How does an antibody grip a surface that is greasy in one place and charged right beside it? On this bacterial ArsR family transcriptional regulator, nonpolar helix faces lie among arginines and glutamates, so a binder has to displace water without stranding those charges. Every effect on binding described here, like every structure, comes from computational prediction rather than experiment.

Here is the target: MAKALDPHCRAFQSAIDLLARPWTGLILGLLQGGPLRFSELEERAQGVGAKTLSARLKELEARDVVARHVEAGPPVRVRYALTPRGQAFEGVAAAIERWGRVLVAEEAGPRAKTR

And here is the starting antibody Fv: VH: QVQLVQSGAEVKKPGSSVKVSCKASGYFFLLHDMHWVRQAPGQGLEWIGYIFLYQAKIEYNQKFKDKATITADESTNTAYMELSSLRSEDTAVYYCARGHKAFAYWGQGTLVTVSS VL: DIQMTQSPSTLSASVGDRVTITCSASSSVDDVHWYQQKPGKAPKLLIYTTSNLHSGVPARFSGSGSGTEFTLTISSLQPDDFATYYCHQSDSSTTTFGQGTKVEVK

The predicted pose of the binder on its target:
Amino acid sequence: MAKALDPHCRAFQSAIDLLARPWTGLILGLLQGGPLRFSELEERAQGVGAKTLSARLKELEARDVVARHVEAGPPVRVRYALTPRGQAFEGVAAAIERWGRVLVAEEAGPRAKTR
Amino acid sequence: QVQLVQSGAEVKKPGSSVKVSCKASGYFFLLHDMHWVRQAPGQGLEWIGYIFLYQAKIEYNQKFKDKATITADESTNTAYMELSSLRSEDTAVYYCARGHKAFAYWGQGTLVTVSS
Amino acid sequence: DIQMTQSPSTLSASVGDRVTITCSASSSVDDVHWYQQKPGKAPKLLIYTTSNLHSGVPARFSGSGSGTEFTLTISSLQPDDFATYYCHQSDSSTTTFGQGTKVEVK
């Protein structure tokens, strides 16, 4: 007996699929500190190649999570920022950090596993 | 949601040291610059330096590189700034602030008073 | 280091006045940020990246400029706007603030 997908199940899965893309969480996390140029993002991310960074930014832009802002003037400036939709990630980021601390603390406890 | 809570006011004698703390919550602590800014009584804002834990990067205003030591404890999401060899002109309110470029979030400030 | 000089240092104004504060950089900077500070309080971000209003900031505030000259404008001064204002540049690993402009009741 198949049921139509619950909108909340689809919403949950969409969020999980987004965050599962490599480097996505790091990029969103860095942009919570305010707008950054491509070169500033690349520098701060360390280890993300320019091609991968560009691809992730385009994916996030297509989902209206990141906006690409072009400011006229000499010189023309391009910056990436979280949209209001992307800014909603703030609470998720805090929860992920808290859970990550639990995961690391349990590994370091008296019953910590060897490699 | 983002909160920066600083340690309480300190009264110190010349020649001593002080360590001010700034406990952060509500964001990825290691992915954001944590800046320190001071304001002497009746004076403007003066940048001291910052820490960016993801890259283990610490930068100082040249004026303060022999005065201030910035550290952080990732396990408690707490940044620290230690001031050494205190002098009366080090009397100021010391702020922590978060941001890569513009500082959208500030701690409440910590008054450090240096007097004999 | 890039020095940021604000003008004027003190400004007397009345409610309803248009107030303009200038920030000059000793060499070209990409952007300037603006803060409001009231006595006993931490600074509050008003304008980031030269012209963008921070969330919750009234539309009477605006910023502009490029190169070495930047301005903060309050189109119609309100009682809540009597405060000290700071400009801030953050282009490099060094960060500098202007010396501040106190806006006080005429």

Numbering runs sequentially along each chain, without an antibody scheme. Binder residues are marked heavy-chain or light-chain, and unmarked residues are the target's.

We begin with heavy-chain F52Y and Y54R. The phenylalanine rests on the target's Leu30 and Arg44, the tyrosine on Leu26 and Ala45. With both swaps in place, the design is predicted to outbind the start, and both carry forward. The new tyrosine hydrogen-bonds to the backbone of Arg44, and the arginine to that of Arg44, Ala45 and Gln46. Satisfying exposed backbone may help, though neither swap can take sole credit.

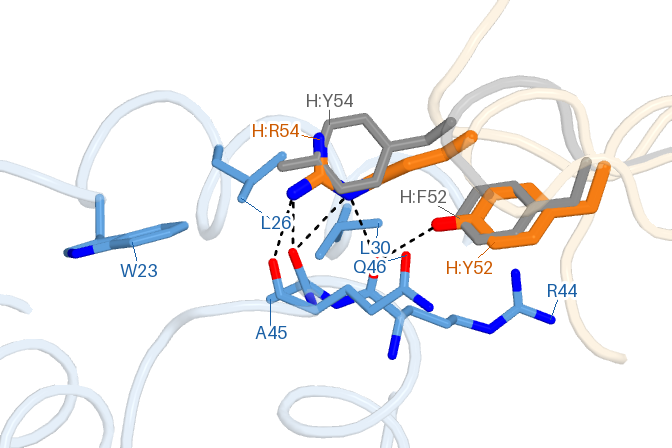
Heavy-chain F52Y and Y54R near Leu26, Arg44 and Gln46, with old side chains gray, new ones orange and target residues blue. Only one of the repeated predictions is pictured each time, with dashes for its possible hydrogen bonds; a bond that most other predictions lack is treated as absent in the text.

Next come heavy-chain Y27A and light-chain D31G. The tyrosine grazes Glu97, while the aspartate pairs with Arg79 but sits near Glu71. Applied to the best design so far, the pair is about binding-neutral in the prediction and is not kept. The alanine meets Ala93 and Ala94 and bonds through its backbone to Glu90, while the glycine makes no lasting contact. Gains and losses may cancel.

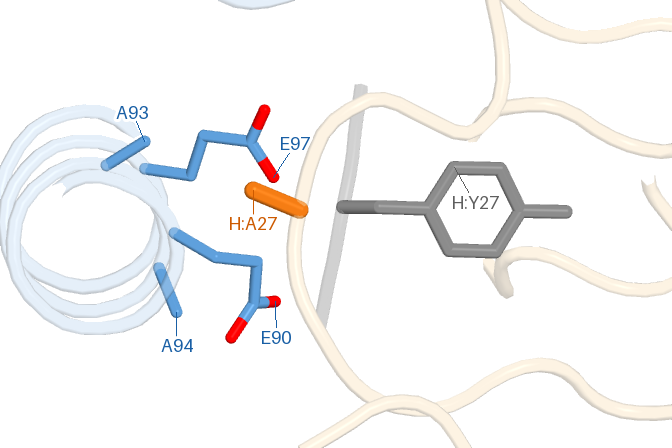
Heavy-chain Y27A beside Glu90, Ala93, Ala94 and Glu97.

Now consider heavy-chain F28Y, H32Y and G99L. The phenylalanine lies against Gly29, Phe89, Ala93, Ile96 and Glu97, the histidine touches Gln32 and bonds to Gly29's backbone, and the glycine skims Gly33. Once these are introduced, the design becomes a far weaker predicted binder. No reliable placement emerges, so contacts cannot explain this; crowding by larger side chains is only a guess.

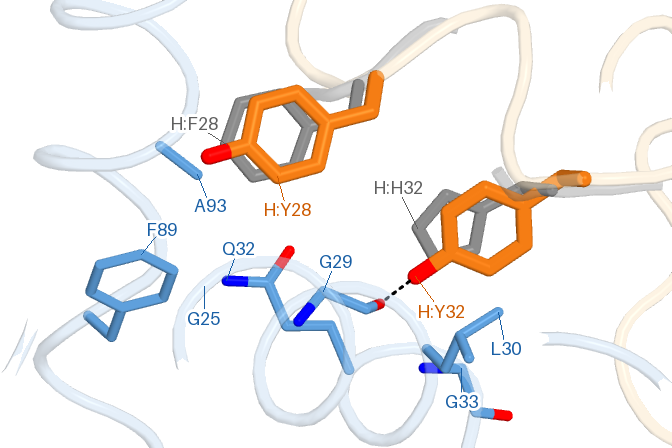
Heavy-chain F28Y and H32Y with Gly29, Gln32 and Phe89.

Heavy-chain F28E replaces that same ring, alongside light-chain Y48W, where tyrosine leans on Pro35. If these swaps were made, binding would be expected to suffer. Tryptophan keeps the proline contact, but glutamate gives up the ring's packing and brings negative charge near Glu97, the likelier cause.

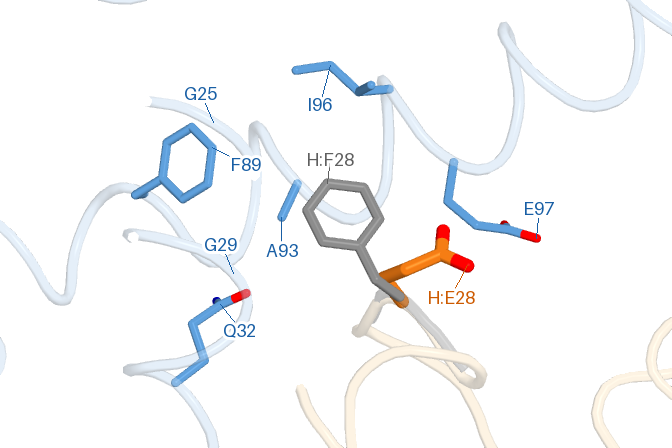
Heavy-chain F28E among Phe89, Ala93, Ile96 and Glu97.

Take heavy-chain G26R, Y27R and R54I. The glycine and tyrosine brush Ala94 and Glu97 respectively, while the arginine holds the backbone from Arg44 to Gln46. For this design, predicted binding is lower. Heavy-chain Arg26 pairs with Glu90 and heavy-chain Arg27 meets Glu97, but the isoleucine finds no stable partner, and packing on Ile96 and Leu30 is lost elsewhere. Together, those losses may outweigh the new salt bridge.

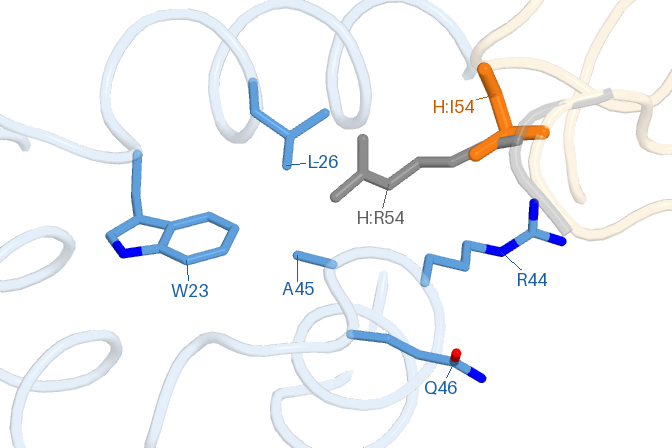
Heavy-chain R54I beside Leu26, Arg44, Ala45 and Gln46.

Heavy-chain G26A and D33W alter the glycine near Ala94 and an aspartate salt-bridged to Arg44. With these in place, the modelled binder falls far short of the best design so far. The alanine engages Glu97, and tryptophan lies against Arg44 without balancing its charge. Covering an arginine while removing its partner is probably costly.

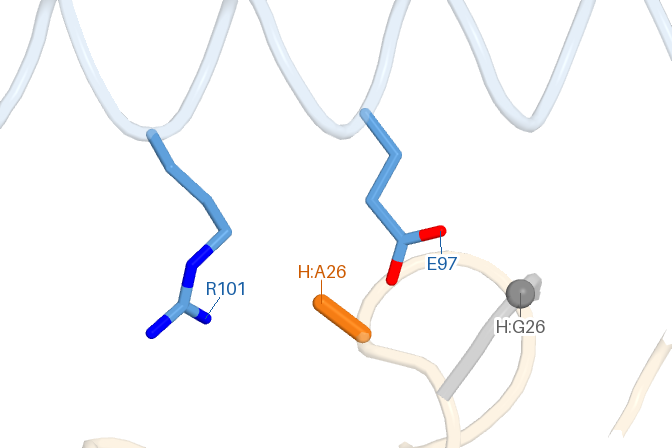
Heavy-chain G26A near Glu97 and Arg101, with the old binder overlaid on the new pose.

Another design combines heavy-chain F28N and Y52Q with light-chain D31Q. These replace the ring on the Phe89 patch, the ring on Arg44 and the acid paired with Arg79. In the prediction, the combination strongly disfavors binding. The light-chain glutamine hydrogen-bonds to Glu71, but both heavy-chain amides hardly reach the target, suggesting that they cannot fill the space the rings occupied.

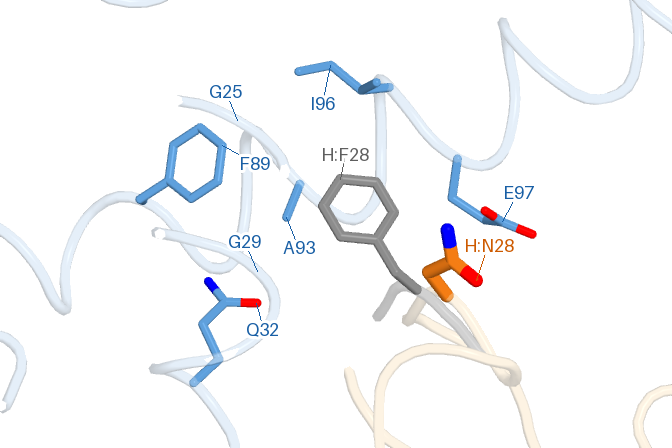
Heavy-chain F28N with Gly29, Phe89, Ile96 and Glu97.

We turn to heavy-chain H32I and light-chain T49D. The histidine bonds to Gly29's backbone and touches Gln32; the threonine only skirts Pro35, Glu71 and Arg79. Once both are introduced, the design becomes a tighter predicted binder, and both carry forward. Isoleucine settles on Gln32 and Gly33, while aspartate forms a salt bridge with Arg79. Closer nonpolar fit, charge pairing or both could be responsible.

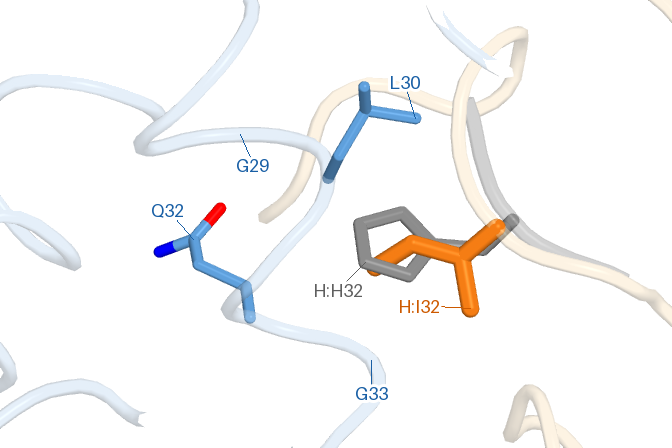
Heavy-chain H32I beside Gly29, Gln32 and Gly33.

Heavy-chain L31I and I32T change a leucine covering Leu26, Gly29 and Leu30, and the isoleucine just installed. If these were made, we would expect binding to be compromised. Heavy-chain Ile31 retains the leucine's partners, but threonine scarcely meets the helix, and heavy-chain Phe28 loses Phe89. Thinner packing is a plausible reason.

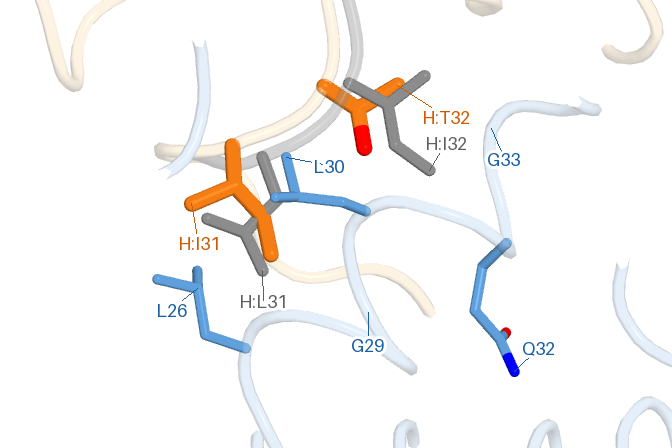
Heavy-chain L31I and I32T along Leu26, Leu30, Gln32 and Gly33.

Heavy-chain Y27E and Y52D put acids in place of two tyrosines, one grazing Gln32 and Glu97, the other holding Arg44. For this pair, computed binding is lower. The glutamate contacts Ala93 and Ala94, and the aspartate pairs with Arg44, yet heavy-chain Phe28 loses Ile96 and Glu97. An added salt bridge apparently cannot repay the lost packing and backbone bonds.

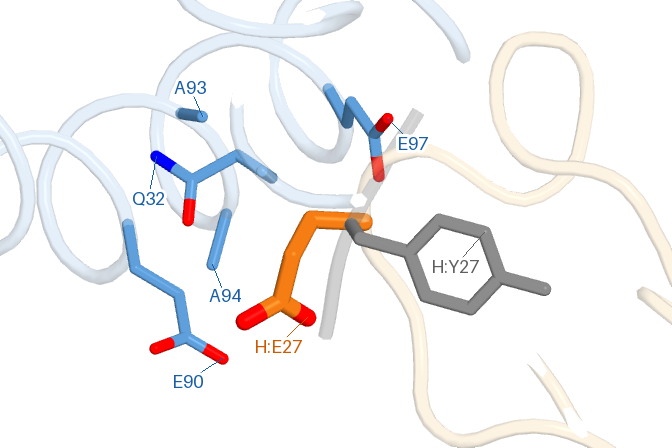
Heavy-chain Y27E near Ala93, Ala94 and Glu97.

Next are heavy-chain I32M and light-chain D30S. The isoleucine covers Gln32 and Gly33, and the aspartate bridges Arg37 and Arg77. With these in place, the binder is predicted to underperform the best design so far. Methionine touches the same residues, whereas serine keeps only a backbone hydrogen bond to Arg77. The missing salt bridges are a likely cost, although methionine may contribute.

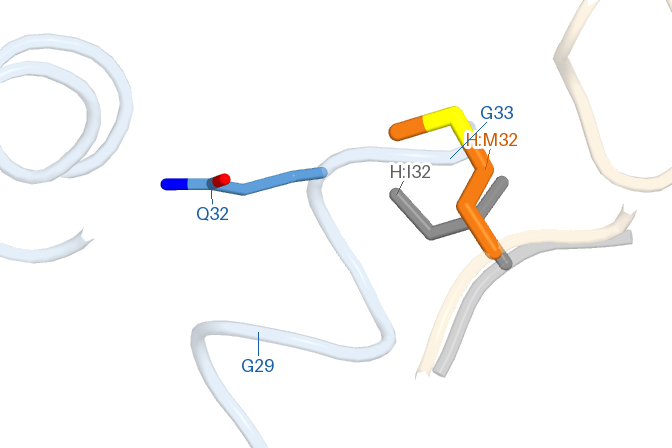
Heavy-chain I32M with Gly29, Gln32 and Gly33.

Heavy-chain R54L and Q55N replace neighbors that together bond to the backbone from Glu43 to Gln46. Applied to the best design so far, they are computed to be roughly binding-neutral and are not adopted. Leucine makes only glancing contact, but asparagine keeps the Glu43 bond and meets Gln46, while heavy-chain Tyr52 gains Leu30. The arginine's bonds thus seem dispensable, or at least replaceable.

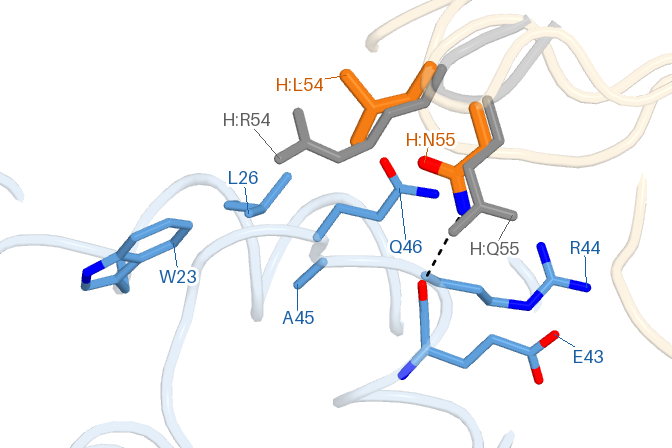
Heavy-chain R54L and Q55N around Glu43, Arg44 and Gln46.

Heavy-chain D33A and light-chain D31N remove acids paired with Arg44 and Arg79 respectively. Once they are introduced, the modelled binder becomes much weaker. Both salt bridges vanish, and heavy-chain Phe28 slips from Phe89 and Ile96. Since an earlier design tolerates losing this light-chain acid, suspicion falls mainly on the heavy-chain swap.

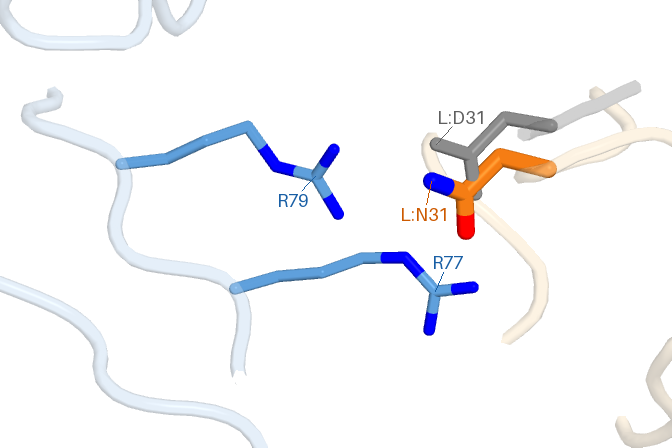
Light-chain D31N beside Arg77 and Arg79.

Now heavy-chain L31N joins light-chain Y48W. The leucine lies across Leu26, Gly29 and Leu30, and the tyrosine against Pro35. If these swaps were made, binding would be expected to drop sharply. Tryptophan again retains Pro35, but asparagine hardly engages the helix, and heavy-chain Phe28 loses Gly29 and Phe89. A polar amide probably suits this greasy patch poorly.

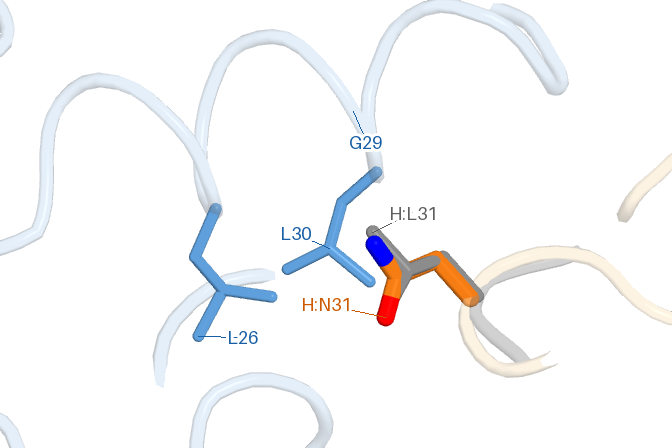
Heavy-chain L31N with Leu26, Gly29 and Leu30.

Consider heavy-chain I32N and Q55N, where isoleucine rests on Gln32 and Gly33 and glutamine bonds to Glu43's backbone. For this design, predicted binding is lower. Heavy-chain Asn55 behaves as it does in the earlier neutral design, while heavy-chain Asn32 trades packing for hydrogen bonds to the backbone of Gly29 and Gly33. Those bonds may not repay stripping water from the amide.

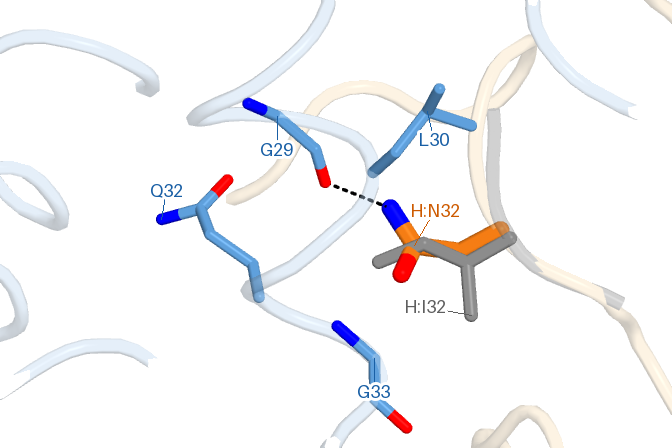
Heavy-chain I32N near Gly29, Gln32 and Gly33.

Then come heavy-chain A104D and light-chain D30E and D31N. The alanine has no regular partner; the first aspartate bridges Arg37 and Arg77, and the second pairs with Arg79 near Glu71. With these in place, the binder is predicted to outbind the best design so far, and all three carry forward. The longer glutamate reaches all three arginines, though it also nears Glu71, and perhaps makes the neighboring acid unnecessary. The other new residues make only faint contact, while heavy-chain Tyr105 gains a hydrogen bond to Glu90. Credit belongs to the set.

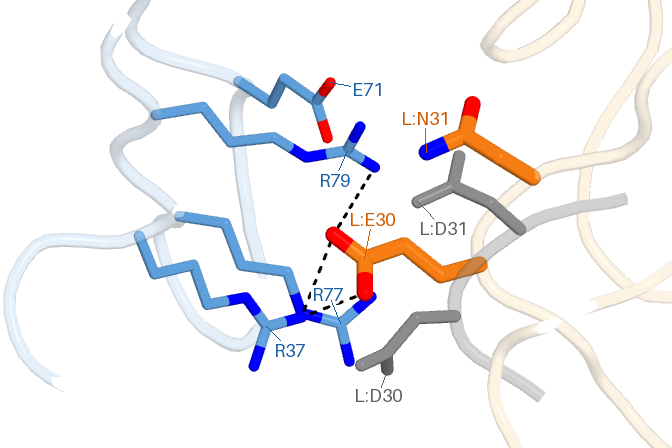
Light-chain D30E and D31N among Arg37, Glu71, Arg77 and Arg79.

Heavy-chain Y27I and Y52Q replace one tyrosine brushing Gln32 and Glu97, and another that covers Leu30 and Arg44 and bonds to the latter's backbone. Applied together, they heavily disfavor predicted binding. Neither replacement makes firm contact, and heavy-chain Phe28 loses much of its patch. Removing the ring beside Arg44 may loosen the wider interface, though the swaps cannot be separated.

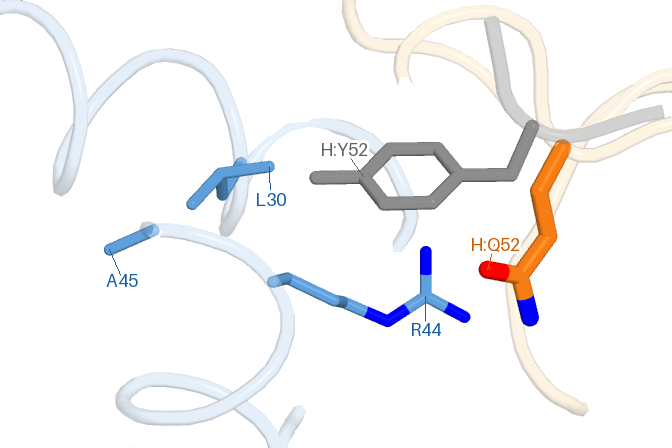
Heavy-chain Y52Q beside Leu30, Arg44 and Ala45.

The best design overall carries heavy-chain H32I, F52Y, Y54R and A104D, with light-chain D30E, D31N and T49D. It is predicted to bind far better than the start, through a confidently modelled interface.

Its sequence is: VH: QVQLVQSGAEVKKPGSSVKVSCKASGYFFLLIDMHWVRQAPGQGLEWIGYIYLRQAKIEYNQKFKDKATITADESTNTAYMELSSLRSEDTAVYYCARGHKAFDYWGQGTLVTVSS VL: DIQMTQSPSTLSASVGDRVTITCSASSSVENVHWYQQKPGKAPKLLIYDTSNLHSGVPARFSGSGSGTEFTLTISSLQPDDFATYYCHQSDSSTTTFGQGTKVEVK

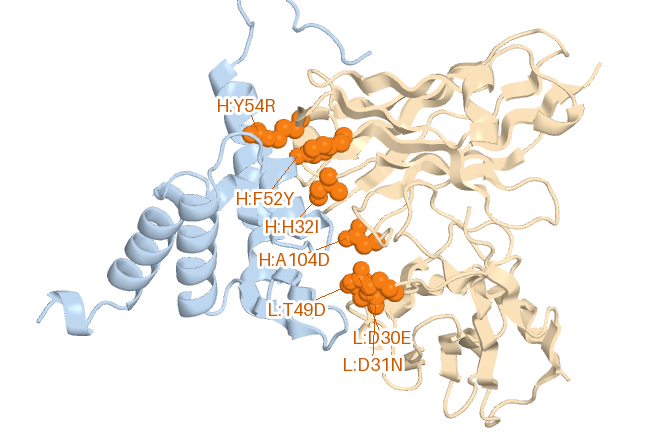
The whole final complex, with the target pale blue, the binder pale orange and side chains changed from the start as orange spheres.

So what does this target want? Bearing in mind that the swaps come in groups, the predictions favor a nonpolar core on the helices: heavy-chain Phe28 against Phe89 and Ile96, heavy-chain Leu31 over Leu26 and Leu30, and heavy-chain Ile32 on Gln32 and Gly33. Around Arg44, they favor both an acid and a hydrogen-bonding ring, heavy-chain Asp33 and Tyr52. Heavy-chain His100 and Lys101 also hold Arg44 and Glu40 respectively, though neither is varied. For Arg37, Arg77 and Arg79, the favored partners are acids, light-chain Glu30 and Asp49. Heavy-chain positions 54 and 55 and light-chain position 31 look more forgiving.

The predictions disfavor designs that put polar side chains into the core, remove the acid or ring beside Arg44, or drop the charge at light-chain position 30. Here, an extra hydrogen bond or salt bridge seldom appears to make up for lost packing.